The target was a CSD domain-containing protein from Bacillota.

Target sequence: MRGIVKFYSLVKGAGVIVADDHKEYPFKMADIVGVGLRRLSENQAVEFTPKELKATQVVAMGENA

Starting antibody Fv: VH: QVQLVQSGAEVKKPGASVKVSCKASGYNSPSNRMHWVRQAPGQGLEWMGRINSSNGDTKYAPRLQDRVTMTRDTSTSTVYMELSSLRSEDTAVYYCARENFNGLDYWGQGTTVTVSS VL: DVVMTQSPLSLPVTLGQPASISCKSSQSLVTPFGTLVLNWFQQRPGQSPRRLIYWASERDSGVPDRFSGSGSGTDFTLKISRVEAEDVGVYYCMQSFYSPVTFGQGTRLEIK

The two are predicted to dock like this:
């Protein structure tokens, strides 16, 4: 599933993605694949696996992230 | 309606610098990444770099990284591109463009920069 | 740098006939989830570029459905099902998966 990072807090280790289905999917730092905490920004395009209205396996889409 | 309005045309001599502005209006997300792309007369498009307008983070094309600086002013929703040590091959139309879905959905009107001796 | 190679560079087309433009990347543009990070732009004479297609096949808002995009890994195609007079211009592919962002050389579409 594809989406845009609406919000990501380094302090809380948590964020929200607004997906292509117009729904919000919360995620945690542990759900981010192959990136450090500072590599996700607001408005960044991501892909993720939805699970029970949460985002898992959150991946940045390319090196320009 | 989204608009990106750029500063006016510039004529410069070799060795000078130019600073082009791009003001965004008509949308509620001022934190989009903004890219700069140039086009020499009769030629294709060359990416120069991008700036995250919310936090100022930048990435530059390696070919230009020693001469280009991008900045922003969040209070006026404006981004800037400065190119130093100008050469005749820097004569081009300079575009700002908004990033959306890993692409560039809205483009400014372009700013012509002419470098001549 | 990822090299984007367009063909043909010049494309004369009769009004109402189809047109096809190829773009090849020197590296795969596919994400782990199968998304193709490839864009198509149209630049009409004297105008700024306009995005037509993002993610290889998604039409941008307001783009006529006679434009379609497809591709896999490194090979991408933009098709115009029936060319209209307003389609005259230069078409560019762009990859934004790798840094730096790179464009194809452009394909000049003209009515013969």
């Amino acid at each position: 599933m594809r989406g845009i990072v609406k919000f990501y807090s380094l302090v809380k280790g948590a964020g929200v993605i607004v997906a292509d289905d117009h729904k919000e999917y919360p995620f945690k730092m542990a759900d981010i694949v192959g990136v450090g905490l500072r590599r996700l920004s607001e408005n960044q395009a991501v892909e993720f696996t939805p699970k029970e209205l949460k985002a898992t396996q959150v991946v940045a889409m390319g090196e320009n992230a | 309606q989204v608009q990106l309005v750029q500063s006016g045309a510039e004529v410069k001599k070799p060795g000078a610098s130019v600073k082009v502005s791009c003001k965004a209006s008509g949308y509620n997300s001022p934190s989009n990444r903004m890219h700069w792309v140039r086009q020499a007369p009769g030629q294709g498009l060359e990416w120069m770099g991008r700036i995250n307008s919310s936090n100022g983070d930048t990435k530059y094309a390696p070919r230009l990284q020693d001469r280009v600086t991008m900045t922003r002013d969040t209070s006026t929703s404006t981004v800037y591109m400065e190119l130093s040590s100008l050469r005749s091959e820097d004569t081009a139309v300079y575009y700002c463009a908004r990033e959306n879905f890993n692409g560039l959905d809205y483009w400014g009107q372009g700013t012509t920069v002419t470098v001549s001796s | 740098d990822v090299v984007m190679t367009q063909s043909p560079l010049s494309l004369p087309v009769t009004l109402g006939q189809p047109a096809s433009i190829s773009c090849k990347s020197s590296q795969s543009l596919v994400t782990p989830f199968g998304t193709l990070v490839l864009n198509w732009f149209q630049q009409r004479p004297g105008q700024s570029p306009r995005r037509l297609i993002y993610w290889a096949s998604e039409r941008d808002s307001g783009v006529p459905d006679r434009f379609s995009g497809s591709g896999s890994g490194t090979d991408f195609t933009l098709k115009i099902s029936r060319v209209e007079a307003e389609d005259v211009g230069v078409y560019y592919c762009m990859q934004s998966f790798y840094s730096p962002v790179t464009f194809g050389q452009g394909t000049r579409l003209e009515i013969k």

All structures and binding effects described here were predicted by computation, and none was measured in an experiment.

## Round 1: Edits in both chains

The edits were H:asparagine 32 to leucine, H:serine 54 to aspartate, L:valine 37 to leucine and L:valine 101 to phenylalanine. (H: and L: mark the heavy and light chains, each numbered sequentially; unprefixed residues are the target's.) H:Ser54 had no stable contact, while H:Asn32, L:Val37 and L:Val101 grazed target Asn43, Met61 and Asn64, respectively.

The variant was flagged as probably much tighter than the start and became the incumbent, the design on which further edits were made. L:Leu37 packed against Met61 and L:Phe101 against Glu63, while H:Asp54 brushed Ser41 and Glu42 and H:Leu32 had no lasting partner. H:Arg33 and L:Phe97 lost some contacts. The larger light-chain side chains may have filled gaps, though no edit could be credited alone.

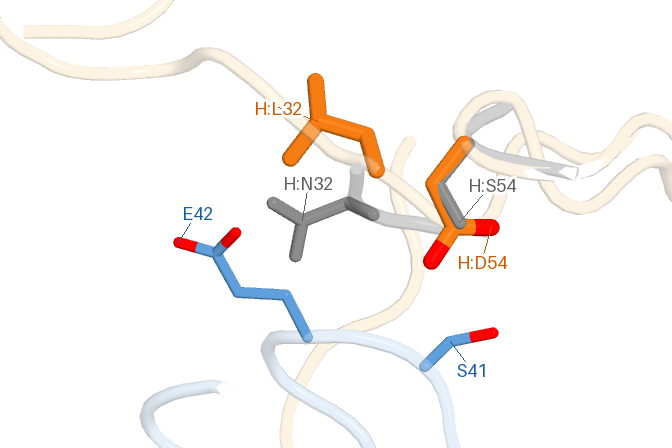
H:asparagine 32 to leucine and H:serine 54 to aspartate near target Ser41 and Glu42 (blue), with the old binder overlaid on the new pose, old side chains gray and new ones orange. Dashes in these pictures mark polar contacts in a single prediction; the description keeps to bonds found in a majority of the models.

## Round 2: CDR-H2, L1 and L3

This round changed H:asparagine 55 to isoleucine, L:phenylalanine 33 to leucine, L:tyrosine 98 to arginine and L:serine 99 to tyrosine. H:Asn55 had grazed target Arg39, L:Phe33 had rested on Glu47 and Phe48, and L:Tyr98 on Asn64. L:Ser99 had touched Glu63 and shared a backbone hydrogen bond with Asn64.

The edits were predicted to leave affinity about unchanged, and the incumbent stayed. H:Ile55 packed against Arg39, L:Arg98 formed a salt bridge with Glu63, L:Tyr99 met Asn64, and L:Leu33 kept only Glu47. Elsewhere, hydrogen bonds to Glu42 appeared, while bonds to Arg39 and Met61 disappeared. Gains and losses may have cancelled.

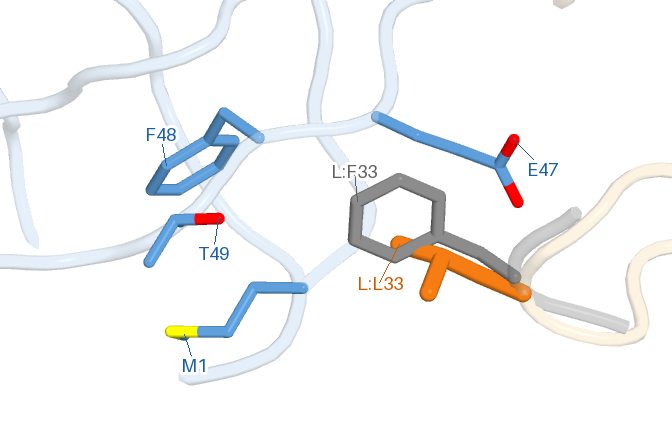
L:phenylalanine 33 to leucine beside target Glu47 and Phe48.

## Round 3: CDR-H1, H2 and L1

Next came H:histidine 35 to asparagine, H:aspartate 54 to threonine, H:asparagine 55 to tryptophan and L:threonine 35 to asparagine. The heavy-chain residues had only skimmed the target, whereas L:Thr35 had hydrogen-bonded to Glu47 and lain against Arg2 and Met61.

For this variant, predicted binding strength shrank sharply. It could not be placed reliably on the target. Disturbing the Glu47 bond or adding a bulky tryptophan might have contributed.

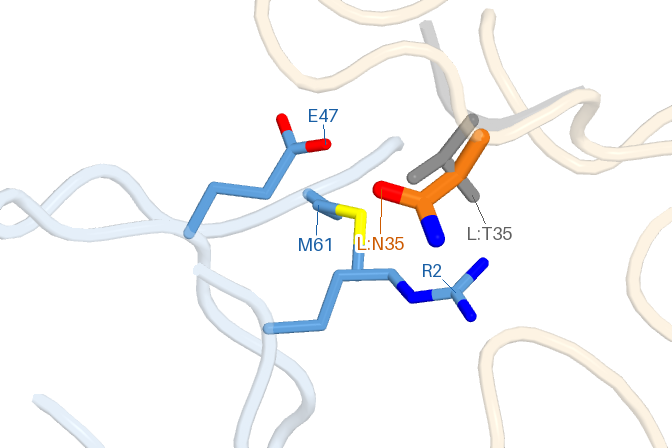
L:threonine 35 to asparagine, overlaid on the earlier pose, with target Arg2, Glu47 and Met61.

## Round 4: H:Pro30

A single edit, H:proline 30 to threonine, replaced a residue in faint contact with target Glu42.

Relative to the incumbent, it made a far poorer predicted binder, with no dependable pose. So marginal a contact did not explain the loss. Proline restricts the backbone, so it may have held the loop in a useful shape.

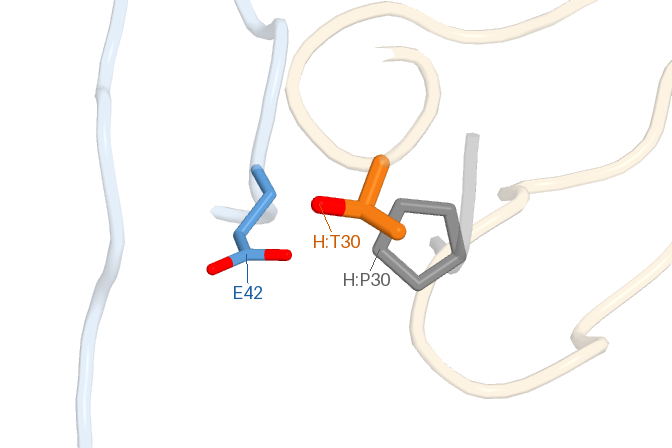
H:proline 30 to threonine near target Glu42.

## Round 5: H:Arg50

H:arginine 50 to lysine altered a residue that had formed a salt bridge with target Glu63.

With lysine, the binder likely ranked below the incumbent. H:Lys50 kept the salt bridge and packed against Glu63, so charge alone did not account for the difference. Arginine's broad guanidinium group may have held the carboxylate in a better geometry.

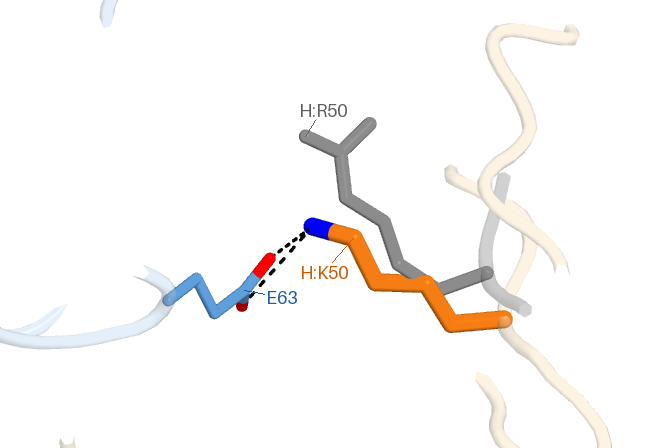
H:arginine 50 to lysine beside target Glu63.

## Round 6: L:Ser99

The edit was L:serine 99 to aspartate. The serine had sat against target Glu63, its backbone hydrogen-bonded to that of Asn64.

The variant was flagged as probably much looser than the incumbent, and its position on the target was uncertain. A negative charge next to Glu63 plausibly caused repulsion.

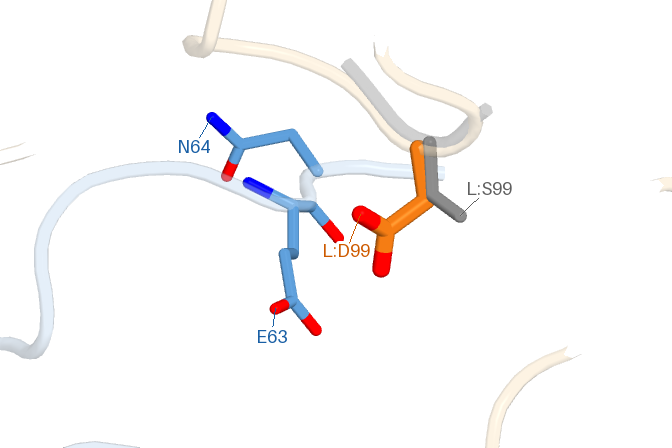
L:serine 99 to aspartate, overlaid on the earlier pose, with target Glu63 and Asn64.

## Round 7: L:Thr31

L:threonine 31 to asparagine changed a residue that had hydrogen-bonded to target Glu47 and packed against both Glu47 and Met61.

The edit severely compromised predicted affinity, and no trustworthy complex emerged. Asparagine can also donate hydrogen bonds, but its longer reach and lack of a methyl group probably suited this site less well.

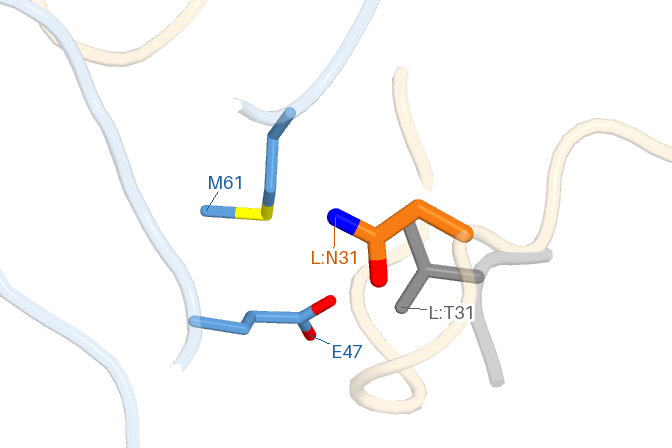
L:threonine 31 to asparagine, overlaid on the earlier pose, with target Glu47 and Met61.

## Round 8: H:Asn102

This round tried H:asparagine 102 to tryptophan. The asparagine had hydrogen-bonded to the backbone of target Met61.

For the tryptophan variant, computed binding strength fell steeply, and the binding arrangement was left unresolved. The large indole ring may not have fitted so close to the target's backbone.

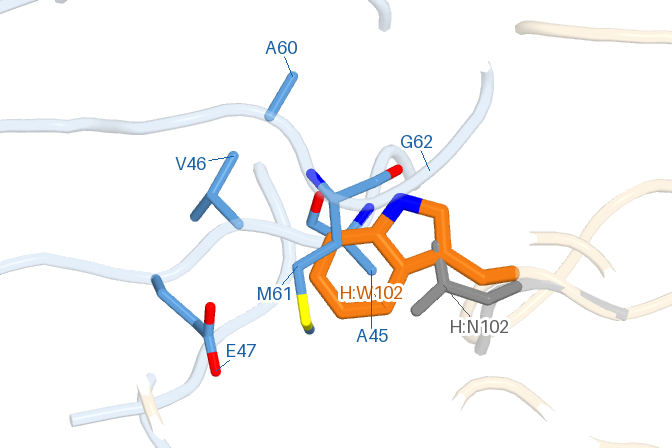
H:asparagine 102 to tryptophan, overlaid on the earlier pose, with target Ala45, Glu47 and Met61.

## Round 9: CDR-H3, L1 and L3

The edits were H:asparagine 102 to tyrosine, L:threonine 35 to aspartate, L:phenylalanine 97 to asparagine and L:phenylalanine 101 to asparagine. H:Asn102 had hydrogen-bonded to target Met61, and L:Thr35 to Glu47. L:Phe97 had paired backbones with Glu63 and Asn64, and L:Phe101 had leaned on Glu63.

Compared with the incumbent, this was a much poorer predicted binder, without a credible placement. Repulsion from Glu47, crowding and lost aromatic packing were all possible causes.

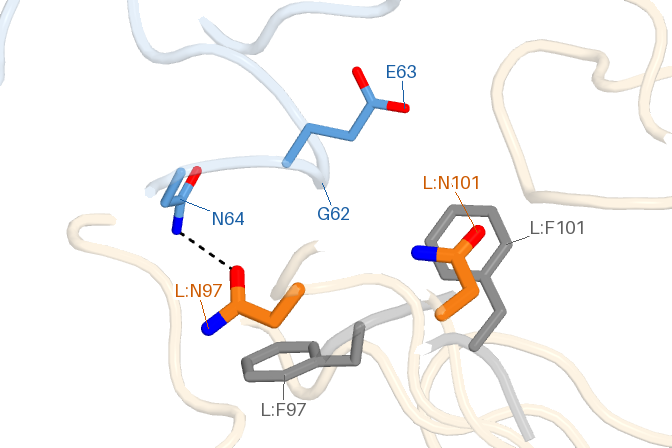
L:phenylalanine 97 to asparagine and L:phenylalanine 101 to asparagine near target Gly62, Glu63 and Asn64.

## Round 10: L:Leu37

L:leucine 37 to isoleucine exchanged a side chain resting on target Met61 for its isomer.

With isoleucine, the binder likely ranked far below the incumbent, and its contacts could not be assigned with confidence. Both residues are hydrophobic and equal in size, which suggested that shape mattered: isoleucine branches closer to the backbone.

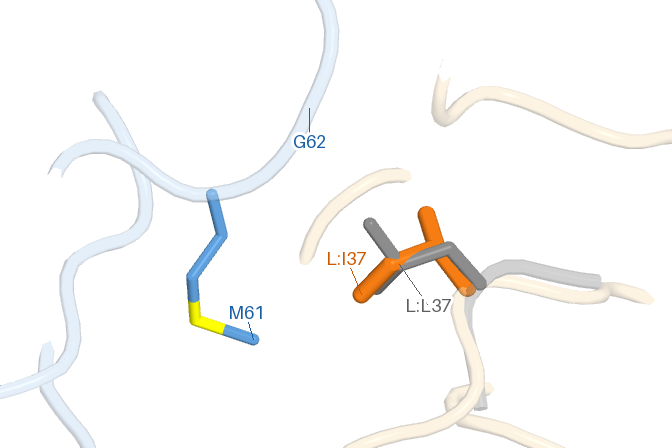
L:leucine 37 to isoleucine beside target Met61 and Gly62.

## Round 11: L:Phe33

L:phenylalanine 33 to glutamine replaced a ring that had lain against target Glu47 and Phe48.

The variant was flagged as probably looser than the incumbent. L:Gln33 kept those partners and hydrogen-bonded to Thr49 and the Gln57 backbone, but the pose shifted and contacts elsewhere were exchanged. The new bonds apparently did not repay the loss of the ring, perhaps because polar groups must shed water to form them.

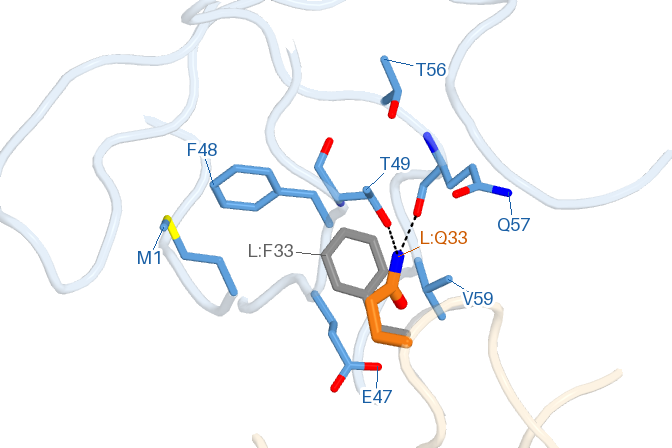
L:phenylalanine 33 to glutamine near target Glu47, Phe48, Thr49 and Gln57, with the old binder overlaid on the new pose.

## Round 12: H:Ser31

H:serine 31 to phenylalanine changed a residue with no persistent target contact.

The edit boosted predicted affinity, and this variant became the incumbent. H:Phe31 had no stable contact either, but H:Leu32 now packed against target Asn43, H:Arg33 hydrogen-bonded to Ser41, and H:Asn52 to the Glu42 backbone. Links from H:Asp57 to Arg39, H:Phe101 to Ile4 and H:Asn102 to Met61 were lost. The benefit was probably indirect, through repositioning of the heavy-chain loops.

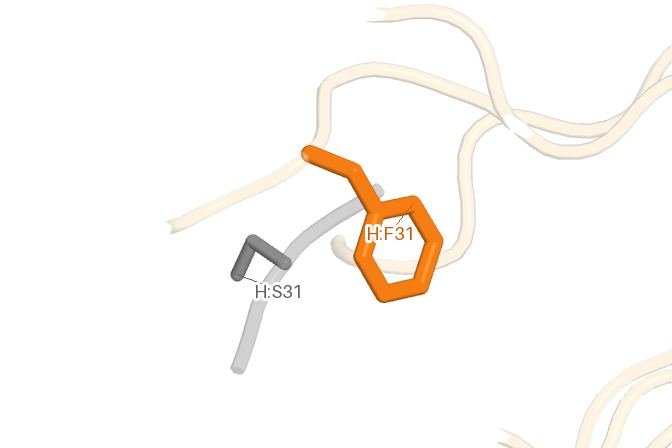
H:serine 31 to phenylalanine, with the old binder overlaid on the new pose and no target residue near enough to draw.

## Round 13: L:Phe33 again

The edit was L:phenylalanine 33 to arginine. In the new incumbent, the ring had covered target Glu47, Phe48 and Val59.

For the arginine variant, modelled binding strength shrank greatly. L:Arg33 packed only against Glu47 and formed no salt bridge with it. This patch seemed to favor a hydrophobic surface over an opposite charge.

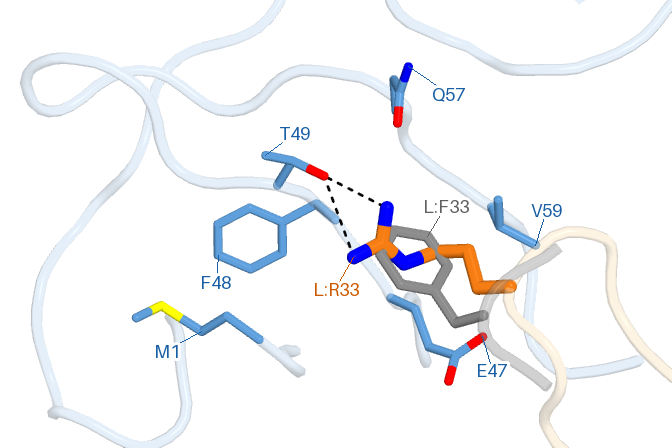
L:phenylalanine 33 to arginine beside target Glu47, Phe48 and Val59.

## Round 14: CDR-H1, H2, L1 and L3

This round combined H:arginine 33 to leucine, H:asparagine 52 to histidine, L:threonine 35 to arginine and L:phenylalanine 97 to histidine. H:Arg33 had hydrogen-bonded to target Ser41, Glu42 and Gln44 and formed a salt bridge with Glu63. H:Asn52 had bonded to Glu42 and Asn43, L:Thr35 to Glu47, and the L:Phe97 backbone to Glu63 and Asn64.

Relative to the incumbent, the edits made a far weaker predicted binder, with no convincing pose. Leucine could not reproduce arginine's polar network, a plausible cause that was not separable from the other edits.

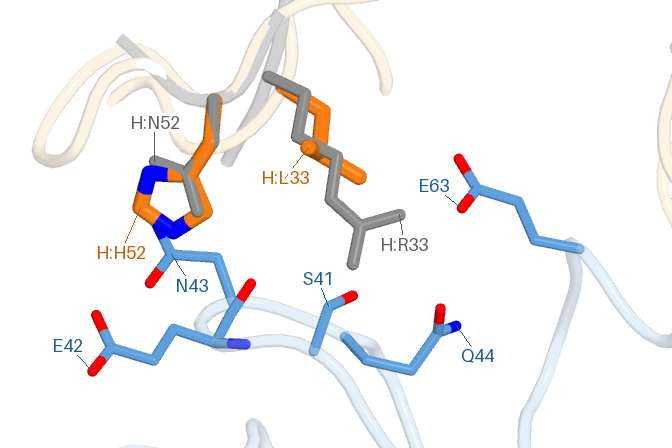
H:arginine 33 to leucine and H:asparagine 52 to histidine, overlaid on the earlier pose, with target Ser41 through Gln44 and Glu63.

## Round 15: Two arginines and the light chain

The edits were H:arginine 33 to serine, H:arginine 50 to threonine, L:phenylalanine 33 to leucine and L:serine 96 to glycine. Both arginines had formed salt bridges with target Glu63. L:Phe33 had covered Glu47, Phe48 and Val59, and L:Ser96 had skimmed Met61 through Glu63.

With these edits, the binder likely ranked far beneath the incumbent. It adopted a different pose, with H:Ser33 and H:Thr50 grazing target Leu37, L:Gly96 grazing target Val35, and L:Leu33 against Met1, Arg2 and Glu47. Removing both positive charges may have released the hold on Glu63.

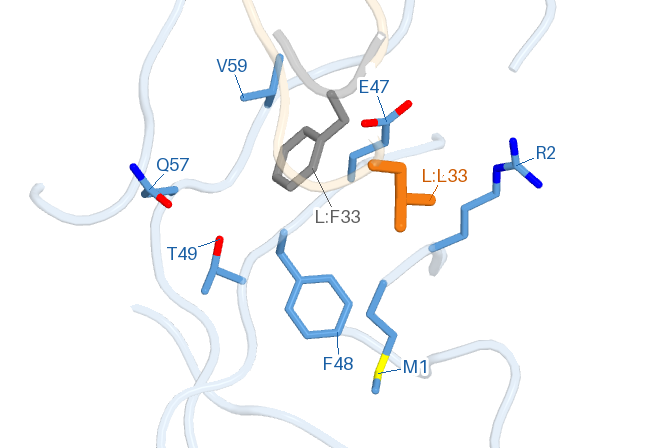
L:phenylalanine 33 to leucine near target Met1, Arg2, Glu47 and Phe48.

## Round 16: CDR-H2 and H3

Next came H:aspartate 54 to asparagine, H:asparagine 55 to aspartate, H:aspartate 57 to glutamate and H:leucine 104 to glutamine. H:Asp54 had hydrogen-bonded to target Asn43 and H:Asn55 to Glu42, while the other two had no regular partner.

The combination was flagged as probably looser than the incumbent. H:Glu57 gained a salt bridge with Arg39, but H:Asp55 put a negative charge near Glu42, and neither H:Asn54 nor H:Asn52 bonded to Asn43. H:Gln104 stayed unengaged. Repulsion and lost hydrogen bonds may have outweighed the gain.

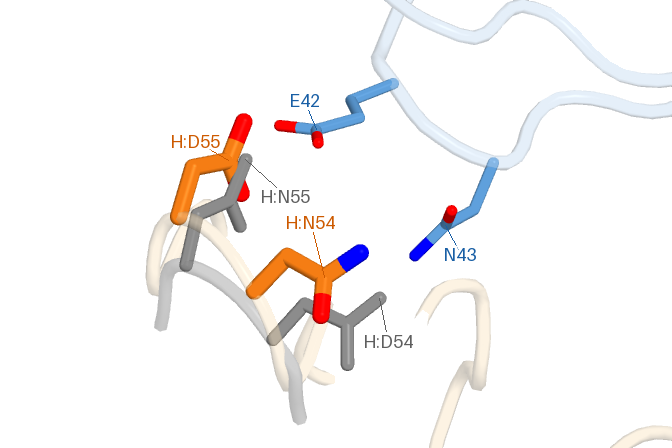
H:aspartate 54 to asparagine and H:asparagine 55 to aspartate beside target Glu42 and Asn43.

## Round 17: CDR-H1, H3, L1 and L3

This round changed H:leucine 32 to aspartate, H:phenylalanine 101 to leucine, L:threonine 35 to valine and L:serine 99 to arginine. H:Leu32 had rested on target Ile4 and Asn43, and H:Phe101 had brushed Ile4 and Ala45. L:Thr35 had bonded to Glu47, and L:Ser99 had contacted Glu63 and Asn64.

The edits were predicted to compromise affinity heavily. The binder sat differently, with H:Asp32 paired with Lys6 but close to Glu24, H:Leu101 on His22 and Lys23, L:Arg99 paired with Glu42, and L:Val35 disengaged. Losing both a hydrophobic contact and a hydroxyl may have undermined the original pose.

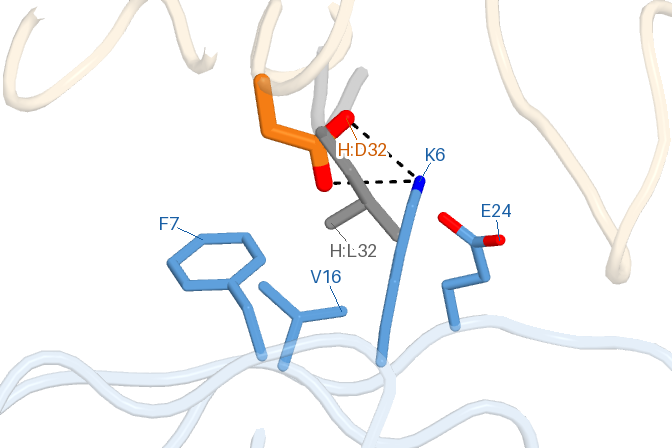
H:leucine 32 to aspartate near target Lys6 and Glu24, with the old binder overlaid on the new pose.

## Round 18: CDR-L3

The edits were L:serine 96 to alanine, L:phenylalanine 97 to leucine, L:serine 99 to threonine and L:phenylalanine 101 to arginine. L:Ser96 had lightly touched target Met61 through Glu63. L:Phe97 and L:Ser99 had bonded to the target's backbone, and L:Ser99 and L:Phe101 had packed against Glu63.

For this variant, expected binding strength declined. The backbone pairing survived, but L:Thr99 and L:Arg101 no longer packed against Glu63, and L:Ala96 remained marginal. The heavy chain gained some contacts while losing bonds to Glu42, Asn43 and Gln44. Looser packing around Glu63 may have contributed.

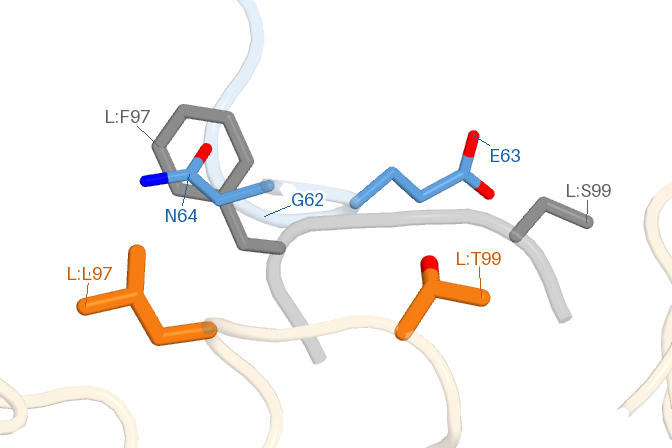
L:phenylalanine 97 to leucine and L:serine 99 to threonine beside target Gly62, Glu63 and Asn64.

## What the predictions favored

The best design overall was the incumbent from round 12: VH: QVQLVQSGAEVKKPGASVKVSCKASGYNSPFLRMHWVRQAPGQGLEWMGRINSDNGDTKYAPRLQDRVTMTRDTSTSTVYMELSSLRSEDTAVYYCARENFNGLDYWGQGTTVTVSS VL: DVVMTQSPLSLPVTLGQPASISCKSSQSLVTPFGTLLLNWFQQRPGQSPRRLIYWASERDSGVPDRFSGSGSGTDFTLKISRVEAEDVGVYYCMQSFYSPFTFGQGTRLEIK

It carried H:Leu32, H:Asp54, L:Leu37 and L:Phe101 from round 1, plus H:Phe31. It was predicted to bind far better than the start, with moderate confidence in the modelled interface.

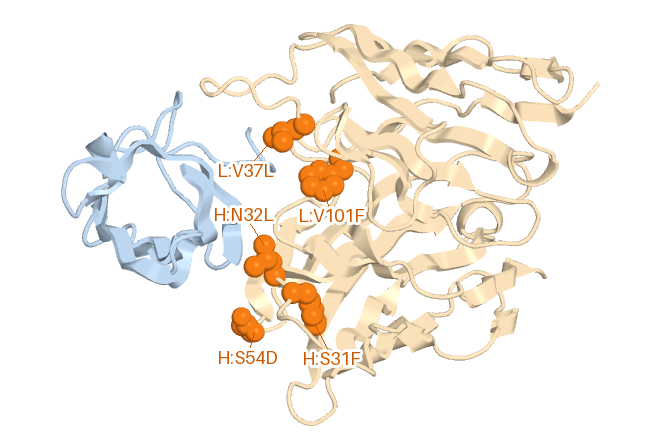
The final complex, with the target pale blue, the binder pale orange and side chains that differ from the start as orange spheres.

The predictions favored a binder that surrounded target Glu63 with arginines at H:33 and H:50 and packing from L:Ser99 and L:Phe101, while CDR-L3 paired backbones with Glu63 and Asn64. At target Glu47 they favored the small hydroxyl side chains of L:Thr31 and L:Thr35, with hydrophobic cover nearby: L:Phe33 on Phe48 and Val59, and L:Leu37 and the unedited L:Trp55 on Met61. Target Ser41 through Gln44 was met by polar H:Arg33, H:Asn52, H:Asp54 and H:Asn55, with packing from H:Leu32. H:Pro30 and H:Phe31 were preferred despite little direct contact.

Single edits argued against aspartate at L:99, glutamine or arginine at L:33, tryptophan at H:102 and threonine at H:30. Even conservative swaps, to lysine at H:50, asparagine at L:31 or isoleucine at L:37, weakened predicted binding. Preferences at the other edited positions were less certain, because those were changed only in groups.